# Minibinder variants against ribosomal protein uS2

The target is small ribosomal subunit protein uS2 from Rhizorhabdus wittichii.

Target sequence: MAAPTVSMQALLDAGAHFGHQTHRWNPKMKPYLFGDRNGIHIIDLSQTVPLMARALDLISQTVQHGGKVLFVGTKRQAQEPIAEAARRSGQHYVNHRWLGGMLTNWKTISNSIKRFKALEEQLSGDTHGLTKKEVLQLTRERDKFELSLGGIRDMGGIPDVMFVIDANKEELAIKEANTLGIPVVAILDSNVSPDGIAFPVPANDDAARAIRLYCEAVAEAATRGAQGGRQARGEDLGAAVEAPSEDALA

Starting binder: NKLGKFLSKRELENLMAYLRGKIRESERKIEYAREMKAKSGDKDYWQEKVESHQFMKEYFESLLNIAKAA

Co-folded model of the target and the binder:
């Protein structure tokens, strides 16, 4: 049985094969390139499909065993697809700005998340005894936390795999993941370094339609992993409670 | 050939059909651009279009050959 992946047809239709201008390329991407057209490299999608399949399998297996996925993409075209994909799959994201130490200094980040949650509780309840100015100031602080920490508020620890859109833009996140031994799945356009990327996926990292396609594929893989893990645990419990006990007594 | 490991026989056949369609589309665009080059005063523009569509045809042919070998 073939593993789930993104079809080459969908990748071609989304423009996933278009790279960057040839003078901006990273030569380490050469094995993944077909050639160039009008000064733009063309990415060899025959390599992309198997590499995506391997990446999606990693993500599904990680979630099946209770692991966490961190979706990372702060460029404008990626911000919404990243958050939507993570939320839909029950996973976590950083889509506004990567703050230095978000993973390598998790203790400090965990304390900031606790403050964020405390502030949410304060503002959702009775603000009796606070001036209008004080409520406004706290609201501004809560909103700032939401942008930076909202996607990881329930992560509870460092993630087990990181998914990245635009390896150049997210260089610091990748460095932190590598320091902590967290495998990185990254969409690698023609102008990025494959260094530090355990699961490379050579494809366009700029077109909104392509980015949405990748994010949806990763979300689906994480969802299948989560469902597979629940079924393995719940199958024993549900089957034993419902079917055998009633029928066996009859 | 790694595609064979990840695609069923039916999926490979569907991909090949899709790629043959893309190749035919490229051939039509090449033919049109050559016709316009012969008729037009802007021969450099249409020659660039011929070359661009020829490159994309070769890309799809490369993908098709890989799918056939799978």
């Amino acid at each position: 049985m073939a593993a789930p992946t993104v079809s080459m047809q969908a990748l071609l239709d989304a423009g996933a094969h278009f790279g960057h201008q040839t003078h901006r390329w990273n030569p380490k991407m050469k094995p993944y390139l077909f050639g160039d057209r009008n000064g733009i490299h063309i990415i060899d999608l025959s390599q992309t499909v198997p590499l995506m399949a391997r990446a999606l399998d990693l993500i599904s297996q990680t979630v099946q065993h209770g692991g966490k996925v961190l979706f990372v993409g702060t460029k404008r075209q990626a911000q919404e697809p990243i958050a939507e994909a993570a939320r839909r799959s029950g996973q976590h994201y950083v889509n506004h700005r990567w703050l230095g130490g978000m993973l390598t200094n998790w203790k400090t980040i965990s304390n900031s998340i606790k403050r964020f949650k405390a502030l949410e509780e304060q503002l959702s309840g009775d603000t009796h005894g606070l001036t209008k100015k004080e409520v406004l100031q706290l609201t501004r602080e809560r909103d700032k936390f939401e942008l930076s920490l909202g996607g990881i508020r329930d992560m509870g620890g460092i993630p087990d795999v990181m998914f990245v859109i635009d390896a150049n833009k997210e260089e610091l996140a990748i460095k932190e993941a590598n320091t902590l031994g967290i495998p990185v799945v990254a969409i690698l356009d023609s102008n990025v370094s494959p260094d530090g990327i355990a699961f490379p996926v050579p494809a366009n990292d700029d077109a909104a339609r392509a980015i949405r396609l990748y994010c949806e594929a990763v979300a689906e893989a994480a969802t299948r992993g989560a469902q597979g893990g629940r079924q393995a645990r719940g199958e024993d419990l549900g089957a034993a409670v419902e079917a055998p006990s009633e029928d066996a007594l009859a | 050939n790694k595609l064979g490991k990840f695609l069923s026989k039916r999926e490979l056949e569907n991909l090949m059909a899709y790629l043959r369609g893309k190749i035919r589309e490229s051939e039509r665009k090449i033919e049109y651009a050559r016709e316009m080059k012969a008729k037009s005063g802007d021969k450099d523009y249409w020659q660039e279009k011929v070359e661009s569509h020829q490159f994309m045809k070769e890309y799809f042919e490369s993908l098709l050959n890989i799918a056939k070998a799978a």

Every structure and binding outcome here comes from computed models of the complex, not from measurement.

## The target's strands and N-terminal region

Trial 1. With the starting binder as the baseline, what does F55R in helix 3 do?

Result: It ranks about the same, and the baseline stays. Binder F55 lies against target F34, G35, D36, R37 and I42, whereas arginine finds no lasting partner. The binder also docks differently, so the tie does not show that arginine suits this patch.

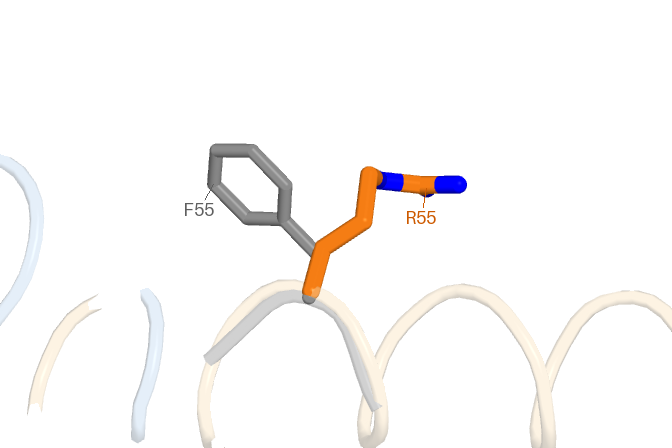
F55R, with the old binder overlaid on the new pose, the old side chain gray and the new one orange; target residues, blue in close-ups, are too distant to appear. The close-ups each come from a single predicted structure, whose polar contacts are dashed; some don't hold up in repeat predictions, and the text doesn't count them.

Trial 2. How does F6M in helix 1 fare together with F55Y?

Result: The ranking hardly moves, and neither mutation is kept. Methionine retains target P50 and A53, trading R54 for V49. Tyrosine still covers target F34, D36 and R37 and hydrogen-bonds to the D36 backbone, but leaves G35 and I42. Gains and losses may roughly cancel.

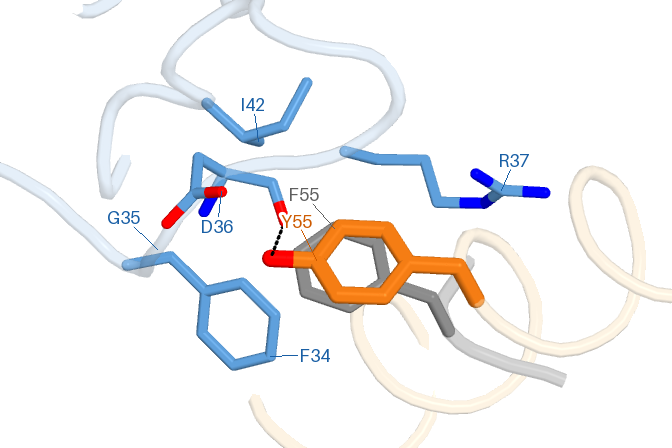
F55Y beside target F34, G35, D36, R37 and I42.

Trial 3. What follows from E48K and M56E, both in helix 3?

Result: The pair is expected to reduce affinity and is dropped. Binder positions 48 and 52 lose their hydrogen bonds to target N38, and position 56 loses its faint contact with target H17. Lysine may be unwelcome near the positive target R37, but either mutation could be responsible.

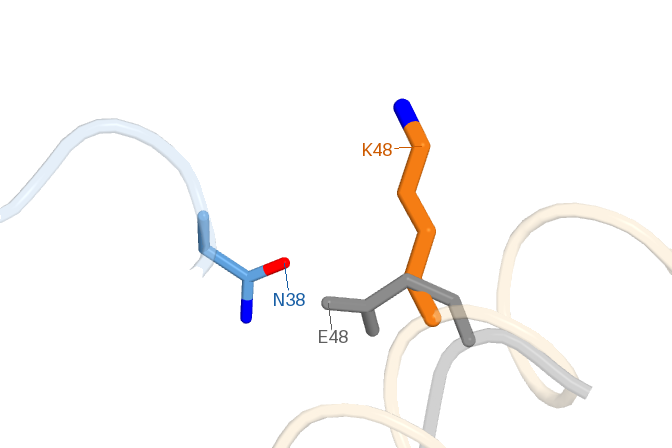
E48K beside target N38.

Trial 4. Does S8G, in the loop after binder helix 1, alter the ranking?

Result: It ranks worse and is set aside. Serine and glycine both merely graze target A2, so their contacts explain little. Glycine may loosen the loop, which would fit binder L3 slipping off target M8.

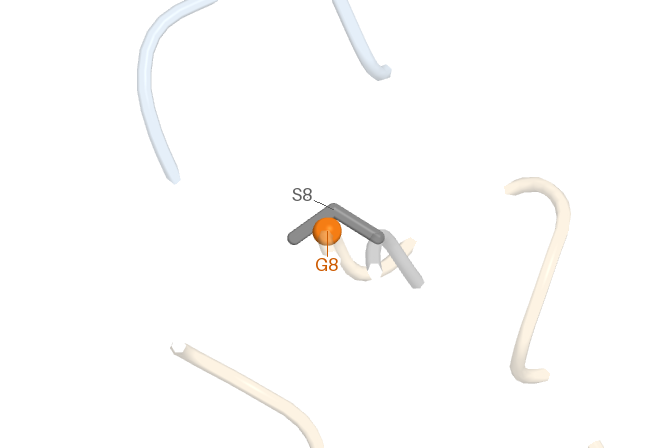
S8G, with no target residue near enough to show.

## Helix 3 and the target's loops

Trial 5. What happens when helix 3 takes E58R and S62H?

Result: This variant ranks better and becomes the baseline. Histidine keeps serine's contact with target F34 and also reaches D44, packing against it and forming a hydrogen bond. Binder position 58 only brushes F34, before and after. The new bond is a plausible contributor, but the mutations are not tested separately.

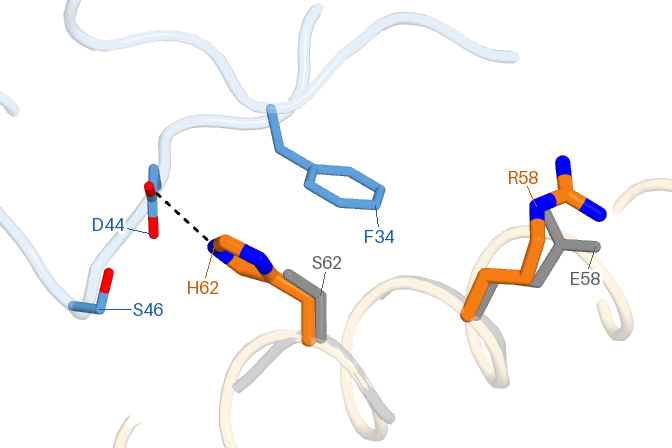
S62H and E58R with target F34, D44 and S46.

Trial 6. How does E48N in helix 3 compare?

Result: It ranks slightly better and is carried forward. In the baseline, binder E48 forms a salt bridge with target R37, while the shorter, neutral asparagine only skims target N38. These contacts do not explain the small gain.

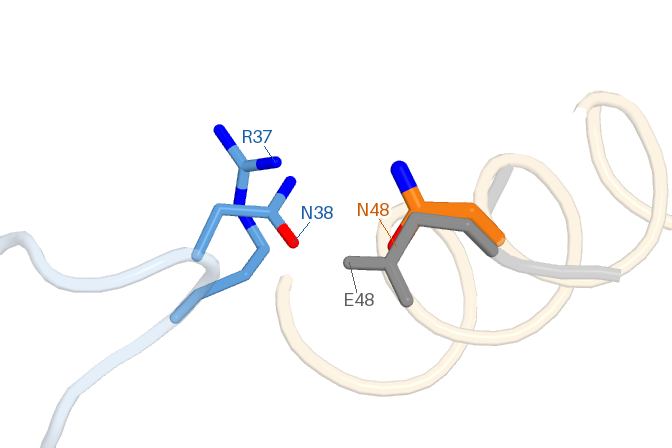
E48N with target R37 and N38.

Trial 7. What comes of Q54E with the reversion H62S, both in helix 3?

Result: Predicted affinity is about unchanged, so the baseline keeps Q54 and H62. Serine still meets target F34 but gives up D44, and binder position 54 has no regular partner either way. Unless Q54E compensates, the D44 hydrogen bond matters less than trial 5 suggests.

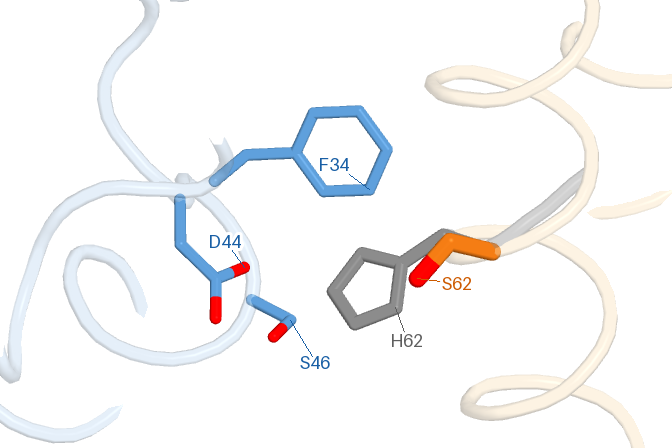
H62S with target F34, D44 and S46.

Trial 8. Where do S52D and I66H, also in helix 3, leave the design?

Result: It ranks worse, and both are discarded. Aspartate turns serine's hydrogen bond with target R37 into a salt bridge and still bonds to N38. Histidine rests on target S46, as isoleucine does. Binder L3 loses target M8, but the contacts at the mutated sites offer no clear cause.

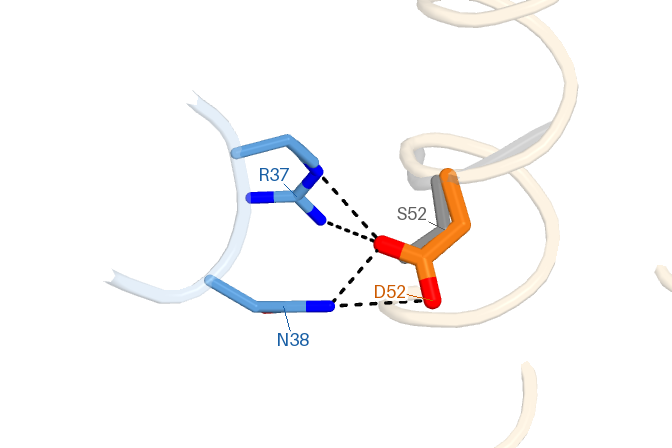
S52D with target R37 and N38.

## The rim near target Q9 and N38

Trial 9. What is the effect of N14H in helix 2?

Result: The variant ranks level with the baseline and is not adopted. Both side chains only graze target Q9, suggesting that this edge position contributes little.

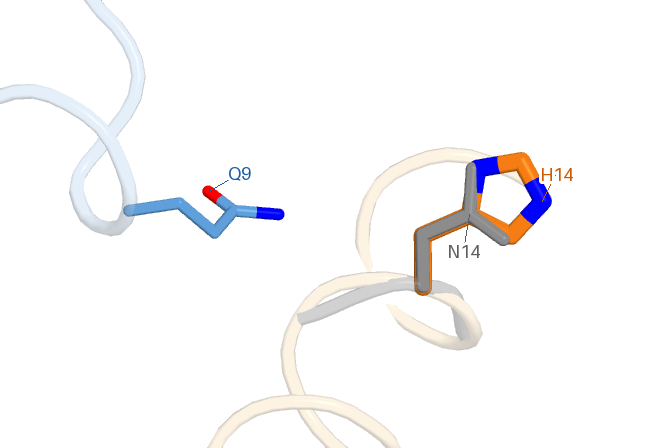
N14H beside target Q9.

Trial 10. And N48T in helix 3?

Result: Little change in affinity is expected, and N48 stays. Threonine, like asparagine, makes only glancing contact with target N38. Either small, neutral, polar residue seems acceptable.

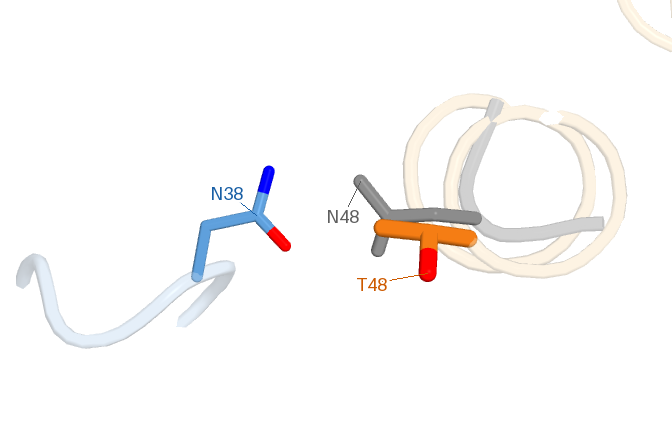
N48T beside target N38.

## The surface around target L12 and H17

Trial 11. How does the design respond to Y59D and H62Y in helix 3?

Result: It ranks far worse, and the baseline stands. Binder Y59 normally sits against target H17, F34 and I42 and hydrogen-bonds to the backbone of I43 and L45, while binder H62 meets F34 and D44. The variant cannot be placed reliably, so its contacts are unknown. A short, charged aspartate probably suits the Y59 site poorly, though H62Y may share the blame.

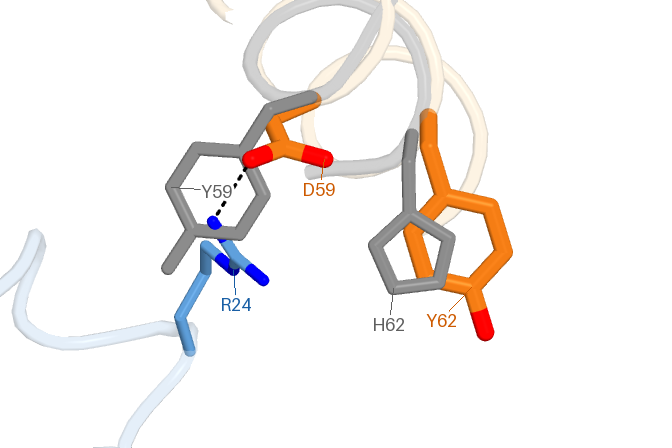
Y59D and H62Y with target R24, the old binder overlaid on the new pose.

Trial 12. What does Y18R in helix 2 do?

Result: It is expected to reduce affinity sharply and is rejected. Tyrosine lies against target Q9 and L12 and hydrogen-bonds to D13. Arginine keeps Q9 and forms a salt bridge with D13, but leaves L12. Binder F60 also loses L12, and binder L3 and L15 lose target M8 and Q9, respectively. A charge pair apparently cannot replace the packing that the ring supports.

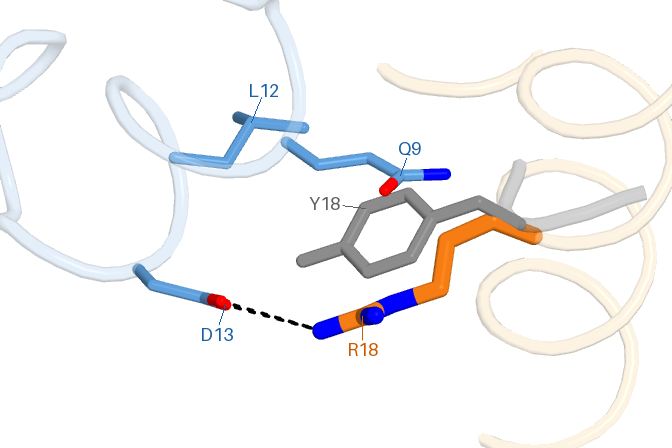
Y18R with target Q9, L12 and D13.

Trial 13. How do L15H in helix 2 and R58M in helix 3 fare?

Result: Together they rank worse and are not kept. Leucine contacts target M8 and Q9, whereas the more polar histidine holds only M8. Binder position 58 remains at the fringe of target F34. Poorer packing near M8 is a reasonable guess, although losing R58 could also matter.

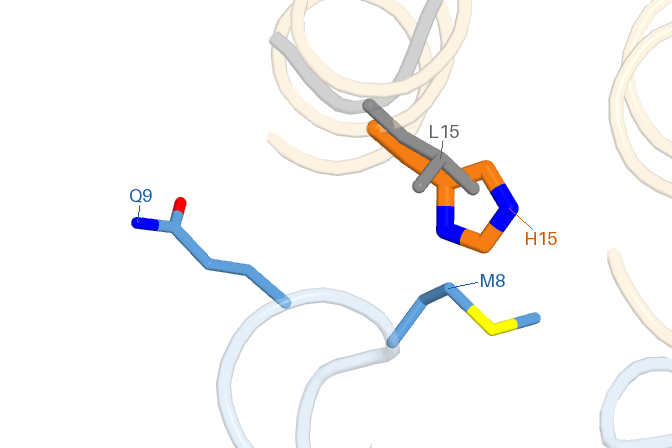
L15H with target M8 and Q9.

## Outlying positions and helix 1

Trial 14. What changes with R34K in helix 2 and K49I in helix 3?

Result: The ranking is essentially the same, and the baseline is retained. Neither binder position engages the target consistently, before or after, which probably explains the tolerance.

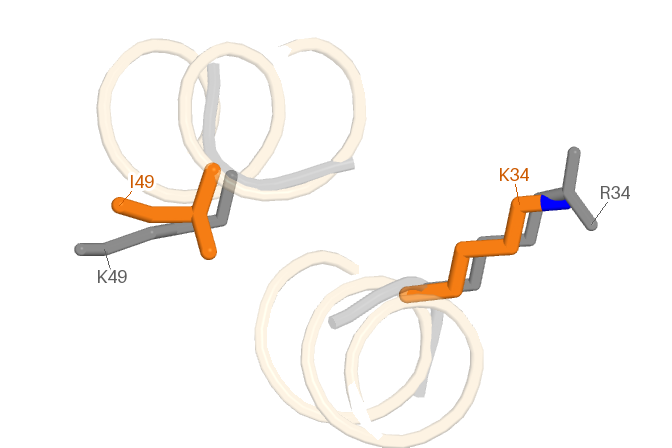
R34K and K49I, with no target residue near enough to show.

Trial 15. What if helix 1 carries K2M and L3Q?

Result: Affinity is expected to fall, so both are dropped. Binder position 2 moves from target P50 to R54. Binder L3 covers the hydrophobic target residues M8, V49 and P50, but glutamine reaches only P50. A polar amide likely fits this patch poorly, though its effect is not isolated.

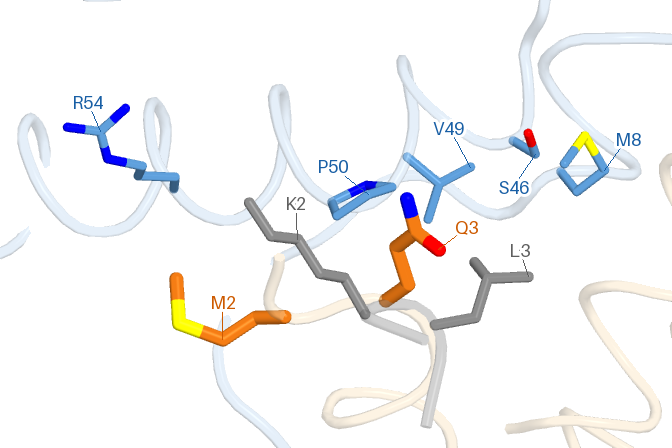
L3Q and K2M with target M8, S46, V49, P50 and R54.

Trial 16. How does F6V in helix 1 perform with E31A in helix 2?

Result: The pair is expected to enhance affinity and joins the baseline. Valine contacts target P50 and A53 just as phenylalanine does, so a large ring seems unnecessary. Binder position 31 has no stable target contact, though alanine generally favors helices. The contacts reveal neither the cause nor which mutation helps.

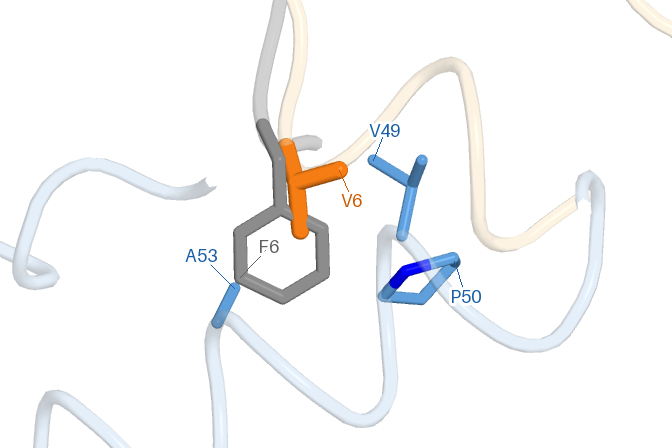
F6V with target V49, P50 and A53.

## The contact faces of helices 2 and 3

Trial 17. What is the outcome of L15N with Y18Q in helix 2?

Result: The design ranks worse, and the baseline holds. Asparagine keeps target M8 but loses Q9. Glutamine touches target Q9 and bonds to its backbone, but lacks tyrosine's contacts with L12 and D13. A new salt bridge from binder K22 to D13 seems insufficient to offset the lost packing, echoing trial 12.

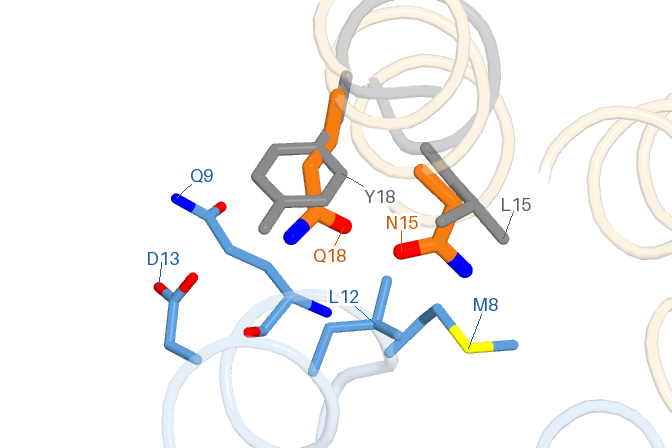
Y18Q and L15N with target M8, Q9, L12 and D13.

Trial 18. Where do N48Q and Y59M in helix 3 rank?

Result: They rank worse and are not retained. In this baseline, binder N48 has both a backbone and a side-chain hydrogen bond with target R37, and glutamine keeps only the former. Methionine touches target F34 but loses H17, I42 and the bonds to the I43 and L45 backbone. Losing tyrosine's ring and hydroxyl is the likelier cause, though N48Q may contribute.

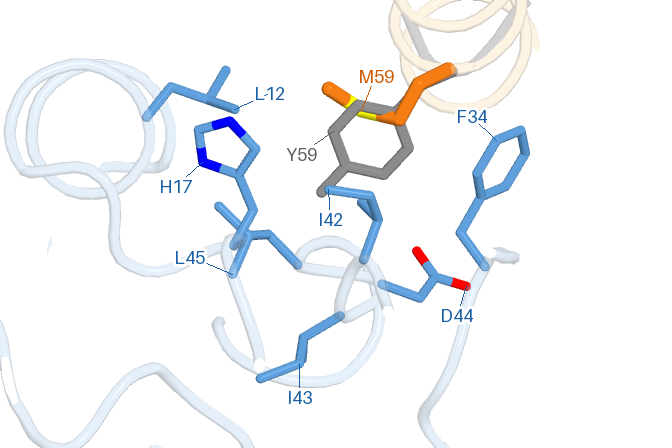
Y59M with target L12, H17, F34, I42, I43, D44 and L45.

## The whole interface

The best design is the baseline from trial 16, carrying F6V, E31A, E48N, E58R and S62H. It ranks far better than the start, and its interface is predicted with confidence.

Final binder: NKLGKVLSKRELENLMAYLRGKIRESERKIAYAREMKAKSGDKDYWQNKVESHQFMKRYFEHLLNIAKAA

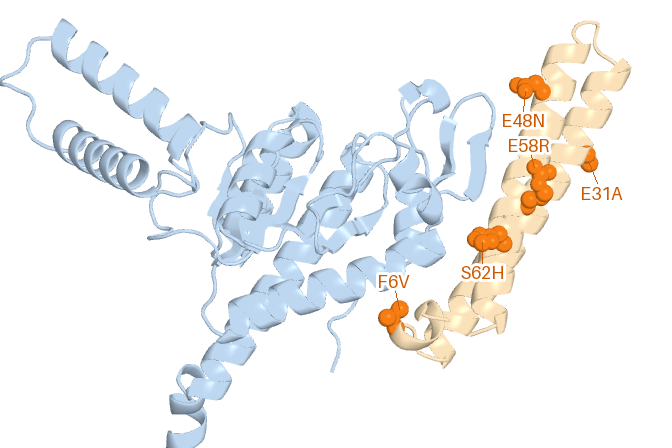
The final complex, with the target pale blue, the binder pale orange and side chains that differ from the start as orange spheres.

The predictions favor tyrosine at binder positions 18 and 59, where a ring packs while a hydroxyl can hydrogen-bond. Y18, against target Q9, L12 and D13, has the cleanest evidence. Y59, among target H17, F34 and I42, is supported only by paired mutations.

Around these, the models favor leucines at binder positions 3 and 15 against target M8, and valine suffices at 6 against target P50 and A53. An aromatic residue at 55 covers the target strand from F34 to R37, although arginine ties in another pose. Small, neutral, polar residues at 48 and 52 suit target R37 and N38. Binder H62 reaches target D44 but may be dispensable.

The predictions argue against polar replacements at binder positions 3, 15 and 66, charge at 48 and 52, and glycine at 8, though most of that evidence comes from paired mutations. Above all, they disfavor giving up either tyrosine's packing, even when position 18 gains a salt bridge in return.